A histidine on one of the target's helices marks the site, offering a ring for a binder to lean against. The target is a response regulatory domain-containing protein, or possibly one domain of it, and the binder is a 78-residue minibinder. All structures and binding effects described here are predicted by computation, and none has been measured in a laboratory.

Target sequence: MPDKSLRILIADAQHFNRLRIERLFNQLGYFRVAPVHSLDELLPLVEYAGEPLDLVLVNGAMASEGLDLFSFLADNRQVHHGFIFNEQQAPLPPVAGKVQVSQAALPDLACIMQLMSTVDRRLPLVGTVISVR

Starting binder sequence: MKIKELEDEYLLRRLLVTSNGKRYSVSVYKEDDEIMVDVTNLKTFEKLRTTDVDKIKDKELRKVAYELVDEIEEEIKQ

Co-folded model of the target and the binder:
Amino acid sequence: MPDKSLRILIADAQHFNRLRIERLFNQLGYFRVAPVHSLDELLPLVEYAGEPLDLVLVNGAMASEGLDLFSFLADNRQVHHGFIFNEQQAPLPPVAGKVQVSQAALPDLACIMQLMSTVDRRLPLVGTVISVR
Amino acid sequence: MKIKELEDEYLLRRLLVTSNGKRYSVSVYKEDDEIMVDVTNLKTFEKLRTTDVDKIKDKELRKVAYELVDEIEEEIKQ
Repeated sequence: MPDKSLRILIADAQHFNRLRIERLFNQLGYFRVAPVHSLDELLPLVEYAGEPLDLVLVNGAMASEGLDLFSFLADNRQVHHGFIFNEQQAPLPPVAGKVQVSQAALPDLACIMQLMSTVDRRLPLVGTVISVR
Repeated sequence: MKIKELEDEYLLRRLLVTSNGKRYSVSVYKEDDEIMVDVTNLKTFEKLRTTDVDKIKDKELRKVAYELVDEIEEEIKQ
């Protein structure tokens, strides 16, 4: 049962990429998805989140001089989990803690399913009304 | 880094803070010969995606959505 309260941020400069990824999350029952198209939008949105964001996906191509995306996500108390896709820089950082990295240009459904198995800790509650999406 | 939308894809986007202090994104884009409006609350991540701007209950958001719809329709006519 997906936790429909999870807040998922998708950062990618291309609208089509953001929409495609959002639809994969929607297929899995996650609808609280916010798209951003630049680091200028990403950074303050994470800072002003109030409660930590459950998952932040970032296109690795958005990296800029002076900002290490991996360290930003890994060291940020406002981010519970991070995922960097389209990461072309090698070697990839060691997977430790809450940030995963992929060289794939876009995550597919299987990738998102595997990612959410780590992110979504919701267990079915016996005797509770279960909402569908 | 790709920072431009595809040329045959129309998108207008605005971030705003309404008078009651809430943060939103309003995106208007063409999809399958329809003009789609996407209003996302940037704190809760709740959204309304619709082809009917009048479904947007907040008058400030609705005004922005109408402005963007008018603008994107002019861009498409070109």

That histidine is target His15, and in the starting model binder Glu9, Leu11 and Tyr29 rest against it. Binder Phe45 lies on the target's strands, while binder Lys47 and Arg49 pair with target Glu22. Each step edits the parent, meaning the best design so far, and edit names always refer to binder positions.

## Step 1: K47Y

In our computational screen, K47Y is predicted to weaken binding greatly. Binder Lys47, on the fifth strand, forms a salt bridge with target Glu22 and a hydrogen bond to the backbone of target Val33. The tyrosine variant cannot be placed reliably on the target. Tyrosine is bulky and uncharged, so losing the charge pair is a plausible cause. The starting design remains the parent.

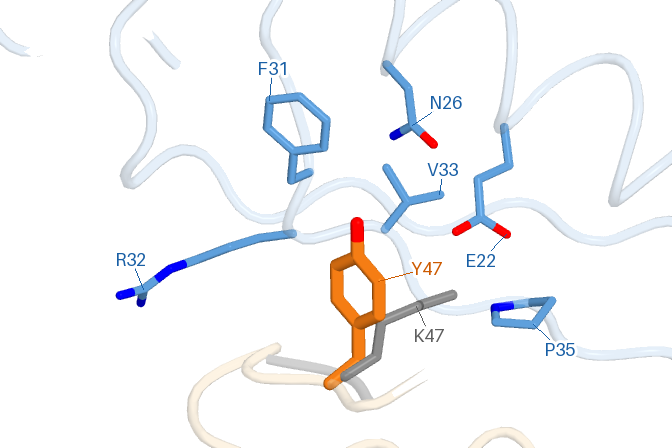
K47Y laid onto the parent's pose, with the old side chain in gray, the new one in orange, and target residues including Glu22 and Val33 in blue. Only one of the repeated predictions is pictured each time, with dashes for its possible hydrogen bonds; some don't hold up in repeat predictions, and the text doesn't count them.

## Step 2: L15G and K47V

Together, L15G and K47V likely disfavor complex formation by a wide margin. In the parent, binder Leu15 on the second strand rests against target Glu41. Glycine removes that side chain and may loosen the strand, while valine at 47 lacks the charge and reach to pair with target Glu22. No dependable pose emerges, and the two effects cannot be separated. Both edits are dropped.

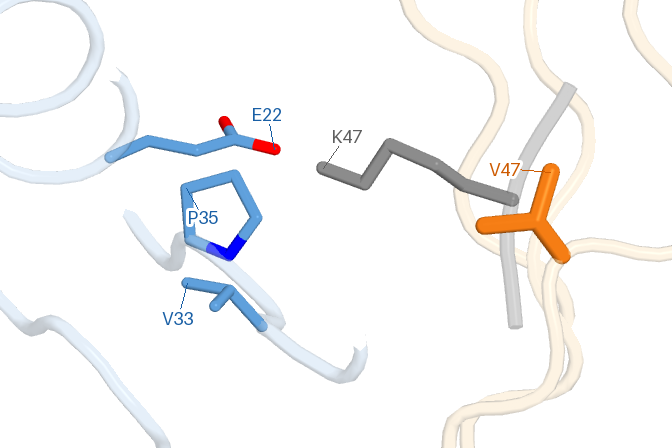
K47V beside target Glu22, Val33 and Pro35.

## Step 3: F45D

F45D is predicted to leave the design a much weaker binder. Binder Phe45, on the fifth strand, covers target Ile8, Leu9, Ala34 and Leu53, along with Arg7 and Arg32. With aspartate, the model finds no convincing placement. The arginines might seem to invite an acid, but a small charged group probably suits this largely nonpolar patch poorly. Phe45 stays.

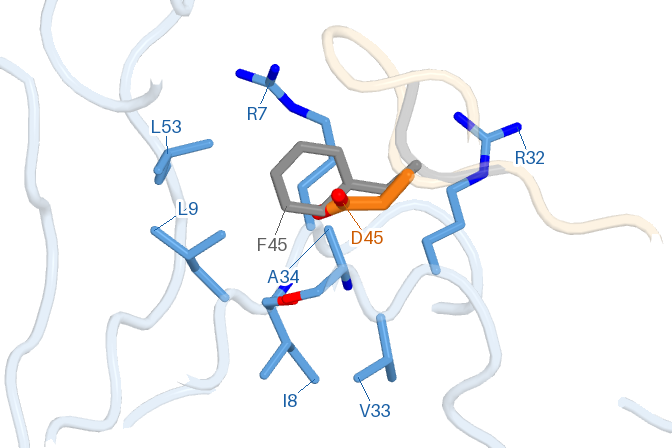
F45D laid onto the parent's pose, among target residues including Arg7, Leu9, Arg32 and Ala34.

## Step 4: Y29L

Here is the call for Y29L: predicted binding is down. Binder Tyr29, on the third strand, lies against target His15, whereas leucine only grazes target Leu19. The salt bridge from binder Glu31 to target Arg23 also disappears. The longer, aromatic side chain seems better able to reach the histidine, and the parent keeps it.

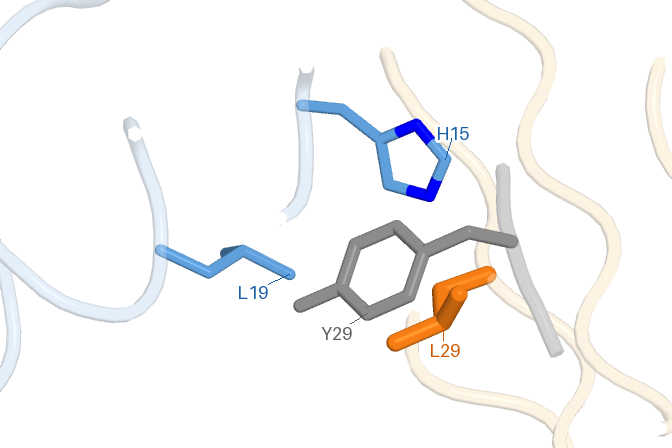
Y29L beside target His15 and Leu19.

## Step 5: F45W and R49Y

After F45W and R49Y, the binder is expected to hold the target far more loosely than the parent does. Both sit on the fifth strand, and the variant's pose is too uncertain to read. Tryptophan may be too large for the patch around target Leu9 and Ala34, and tyrosine cannot reproduce the salt bridge from binder Arg49 to target Glu22. Either could account for the loss, and neither is kept.

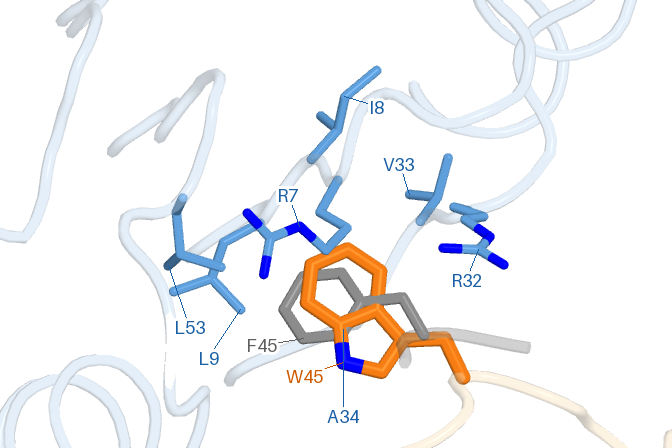
F45W among target residues including Leu9, Ala34 and Leu53.

## Step 6: M1Q and E9D

The M1Q and E9D substitutions are together about neutral for predicted affinity. Binder position 1, at the start of the chain, makes no lasting contact as either residue. Shortening binder Glu9 on the first strand removes its contact with target His15, and binder Arg13 no longer sits near the like-charged target Arg18. These changes may offset each other, or may simply matter little. The parent is unchanged.

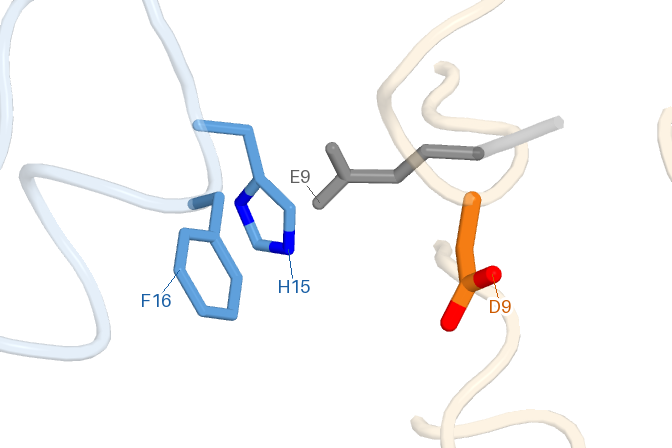
E9D beside target His15 and Phe16.

## Step 7: I3E and F45V

In our computational screen, I3E with F45V is predicted to weaken binding sharply. Binder Ile3 is a loop residue with no regular target partner in this parent, so suspicion falls on position 45. Valine is nonpolar but probably too small to span the surface from target Arg7 to Leu53. The variant has no trustworthy pose, and an effect of I3E cannot be excluded. Both edits are discarded.

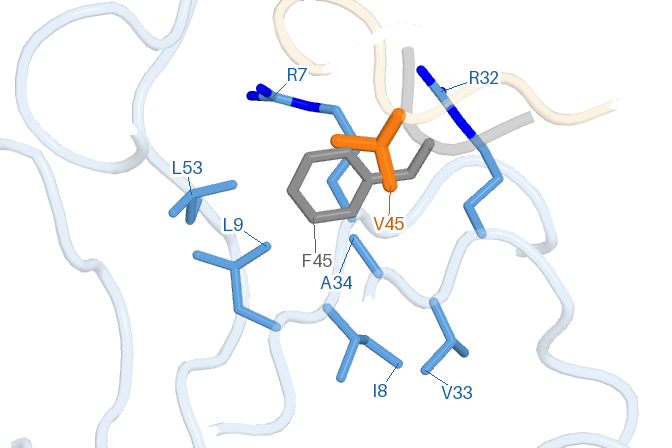
F45V among target residues including Arg7, Leu9 and Leu53.

## Step 8: L6H and F45L

L6H with F45L likely disfavors complex formation strongly. Binder Leu6, on the first strand, only brushes target Gln14 in the parent. Leucine at 45 keeps a hydrophobic side chain for target Leu9 and Ala34, yet the model settles on no clear complex. This suggests that the flat ring matters as well as hydrophobicity, though L6H may contribute. Neither edit goes forward.

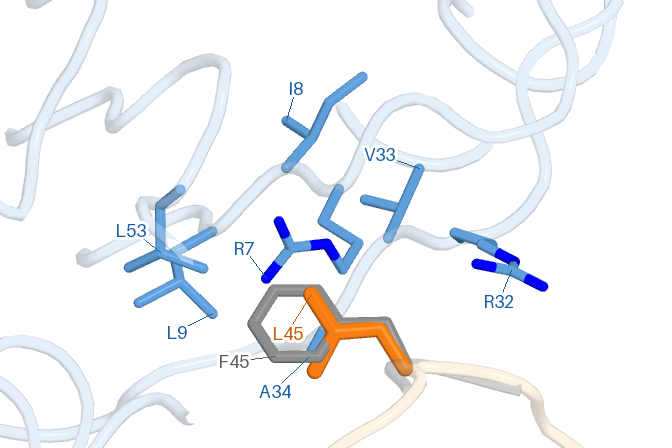
F45L among target residues including Leu9, Arg32 and Ala34.

## Step 9: L15V and F45I

L15V and F45I are predicted to leave the design a weaker binder. Binder Val15 only skims target Glu41, where leucine sits snugly. Binder Ile45 retains target Arg7, Leu9, Arg32 and Ala34 and adds Val33, but misses Ile8 and Leu53. Binder Thr44 gains a backbone hydrogen bond to target Arg32 as binder Lys43 loses its own to target Arg7. Binder Tyr29 and Glu46 also stop packing against target His15 and Arg32, respectively.

Incomplete coverage of the patch may be part of the cost, but the contacts do not explain why this variant fares less badly than the one carrying Leu45. The parent stands.

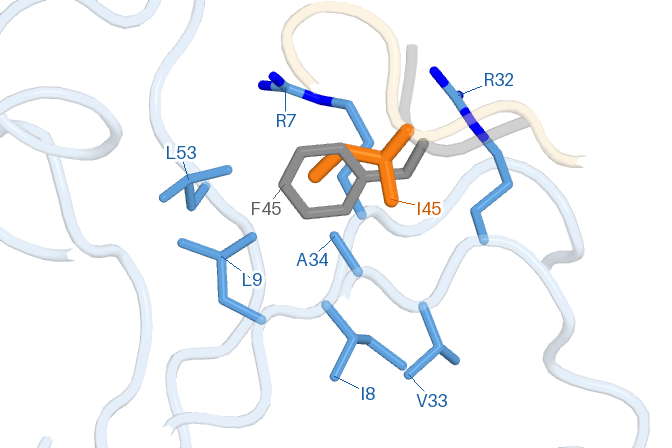
F45I among target Arg7, Ile8, Leu9, Arg32, Val33, Ala34 and Leu53.

## Step 10: L6N and L42W

After L6N and L42W, the modelled binder holds on much more loosely than the parent does. Binder Asn6 gives up the faint contact with target Gln14. Binder Leu42, in a loop, touches target Leu45, and tryptophan extends this to target Leu9 and Ala34. Meanwhile binder Thr40 loses target Ala34, and binder Asp38 is no longer near the like-charged target Glu22. The large ring may gain its contacts by displacing a neighbour, although its effect is not isolated. Both edits are dropped.

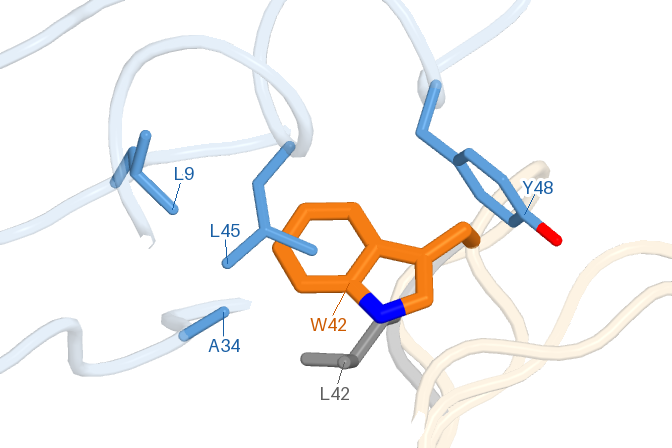
L42W beside target Leu9, Ala34, Leu45 and Tyr48.

## Step 11: F45S

The F45S substitution greatly reduces computed affinity for the target. Small, polar serine replaces the ring that covers target Leu9, Ala34 and their neighbours, and no reliable pose remains. Since serine is uncharged, the loss with aspartate need not come from charge alone. Missing nonpolar coverage could explain both. Phe45 stays.

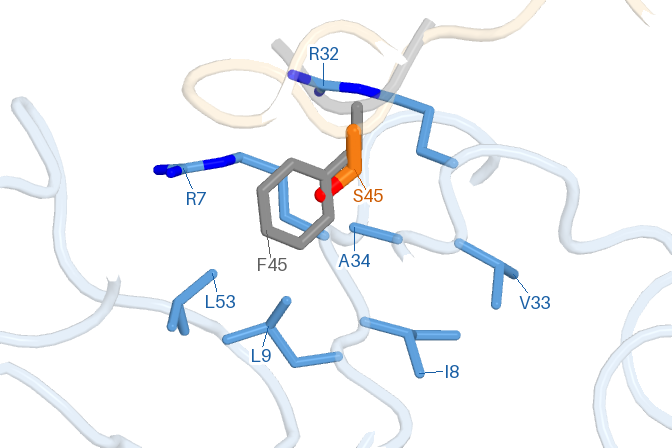
F45S among target residues including Ile8, Leu9, Ala34 and Leu53.

## Step 12: L12F and T51S

Here is the call for L12F with T51S: predicted binding is up. Binder Leu12, on the second strand, has no consistent contact, but Phe12 lies against target His15 as the pose shifts and binder Leu11 leaves that ring. Binder Arg14 takes over from Arg13 both the hydrogen bond to the backbone of target Pro35 and the place near target Arg18, and it gains a salt bridge with target Glu41.

Binder loop position 51 has no steady partner before or after. Ring-against-ring packing is therefore the likelier explanation, though neither edit is tested alone. This variant becomes the parent.

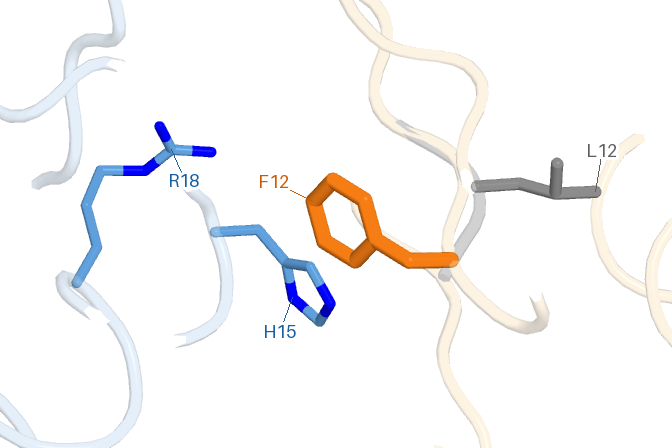
L12F beside target His15 and Arg18, with the old binder laid onto the new pose.

## Step 13: R14K

In our computational screen, R14K is predicted to weaken binding. Lysine keeps the charge on the second strand but holds neither target Glu41 nor the backbone of target Pro35. The pose shifts, binder Arg13 picks up those partners, and binder Leu11 replaces Phe12 on target His15. Arginine's broad tip, with its several hydrogen-bond donors, appears better suited to bridging an acid and a backbone carbonyl. Arg14 is retained.

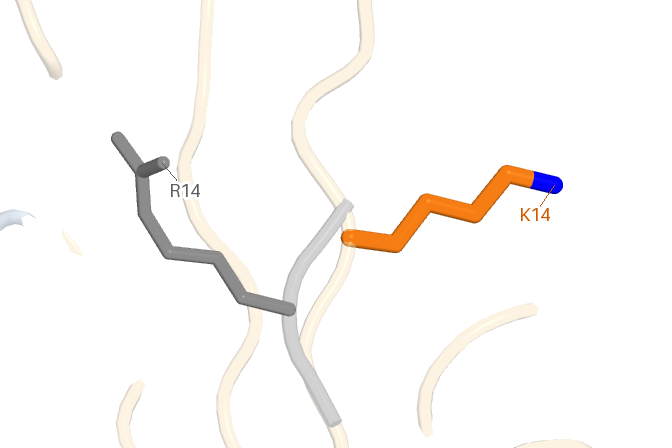
R14K with the old binder laid onto the new pose and no target residue near enough to draw.

## Step 14: L6Y

L6Y likely favors complex formation. In this parent, binder Leu6 on the first strand rests against target Glu41, whereas Tyr6 makes no persistent target contact. The contacts do not explain the gain. Tyrosine is common in strands and might steady the binder's own sheet, but that is conjecture. The edit is carried forward.

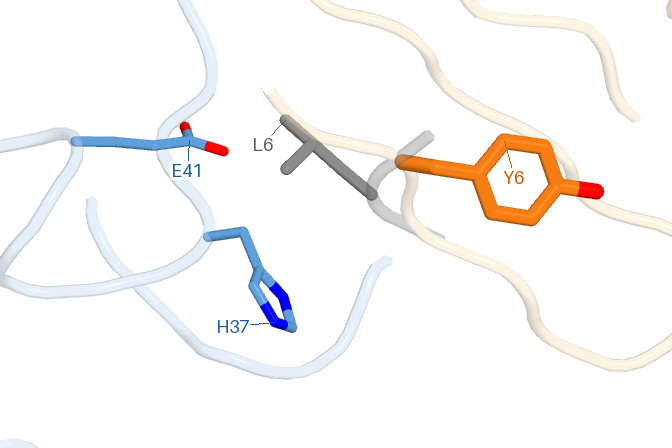
L6Y shown with target His37 and Glu41.

## Step 15: E46L and E60K

E46L and E60K are predicted to leave the design a stronger binder. On the fifth strand, binder Glu46 forms a salt bridge with target Arg32, and Leu46 trades this for packing against the same residue. Arginine has a hydrocarbon stem and a flat face, so a nonpolar partner can suit it. Binder Ile3 also gains contact with target Glu41. Binder position 60, in the helix, has no stable target contact either way but could act through the fold or overall charge. Both edits enter the new parent.

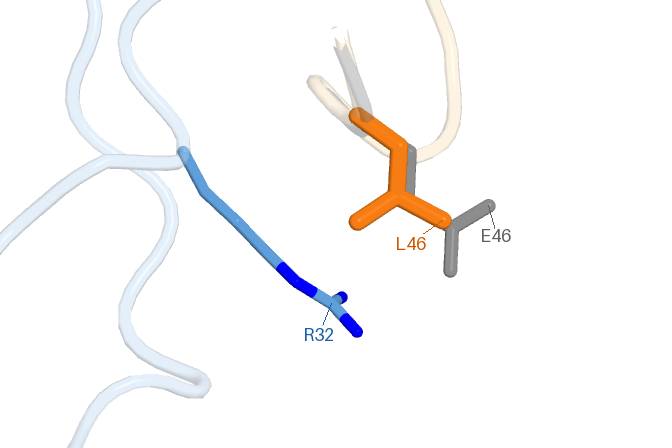
E46L beside target Arg32.

## Step 16: Y6L and D8K

After Y6L and D8K, the binder is expected to hold the target far more loosely than the parent does. Neither first-strand position has a steady target contact before or after, yet the pose shifts. Binder Glu7 loses its salt bridge with target Arg18 and its hydrogen bond to target His37, and binder Ile3 leaves target Glu41. New contacts from binder Glu9 to target Phe16 and from binder Leu11 to target His15 apparently do not compensate.

Y6L undoes an earlier gain, and reversing the charge beside binder Glu7 may further disturb the strand. Neither edit is kept.

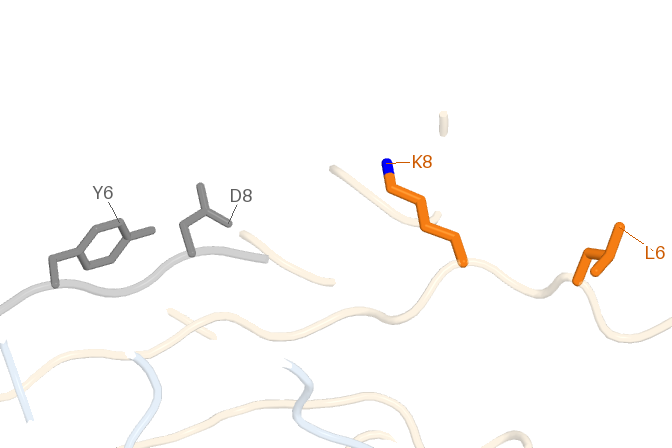
Y6L and D8K with the old binder laid onto the new pose and no target residue near enough to draw.

## The resulting design

The best design overall comes from step 15 and carries L6Y, L12F, E46L, T51S and E60K. It is predicted to bind far better than the start, and its interface is modelled with confidence.

Final binder sequence: MKIKEYEDEYLFRRLLVTSNGKRYSVSVYKEDDEIMVDVTNLKTFLKLRTSDVDKIKDKKLRKVAYELVDEIEEEIKQ

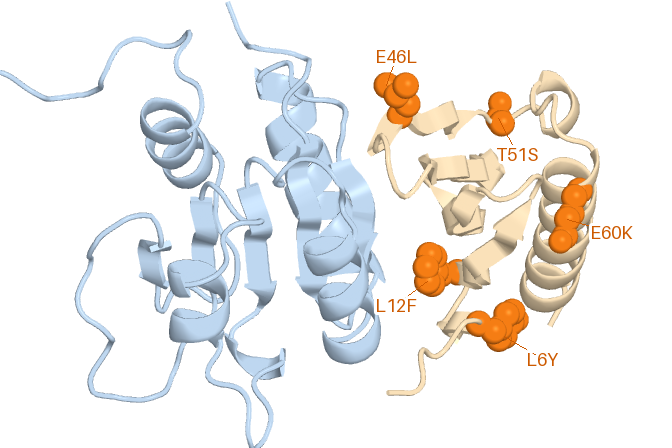
The whole final complex, with the target in pale blue, the binder in pale orange and side chains that differ from the start as orange spheres.

## What this target wants

The predictions favor phenylalanine at binder position 45, covering the patch around target Leu9 and Ala34. Every variant that replaces it fares worse, though only aspartate and serine are tested alone. Nearby, the favored design has leucine at 42 against target Leu45, leucine at 46 against target Arg32, and positive side chains at 47 and 49 for target Glu22, with the clearer evidence at 47.

Around target His15, the predictions favor aromatic rings at binder positions 12 and 29. They also favor arginine at 14 to link target Glu41 with the Pro35 backbone, and tyrosine at 6 for reasons that remain unclear. Binder Glu7 and Glu31 pair with target Arg18 and Arg23, respectively, although neither is edited directly.

The predictions argue against small polar residues at binder position 45, removing the charge at 47, leucine at 29 and lysine at 14. With less certainty, because they come from paired edits, they also discourage tryptophan at 42 and a positive charge at 8.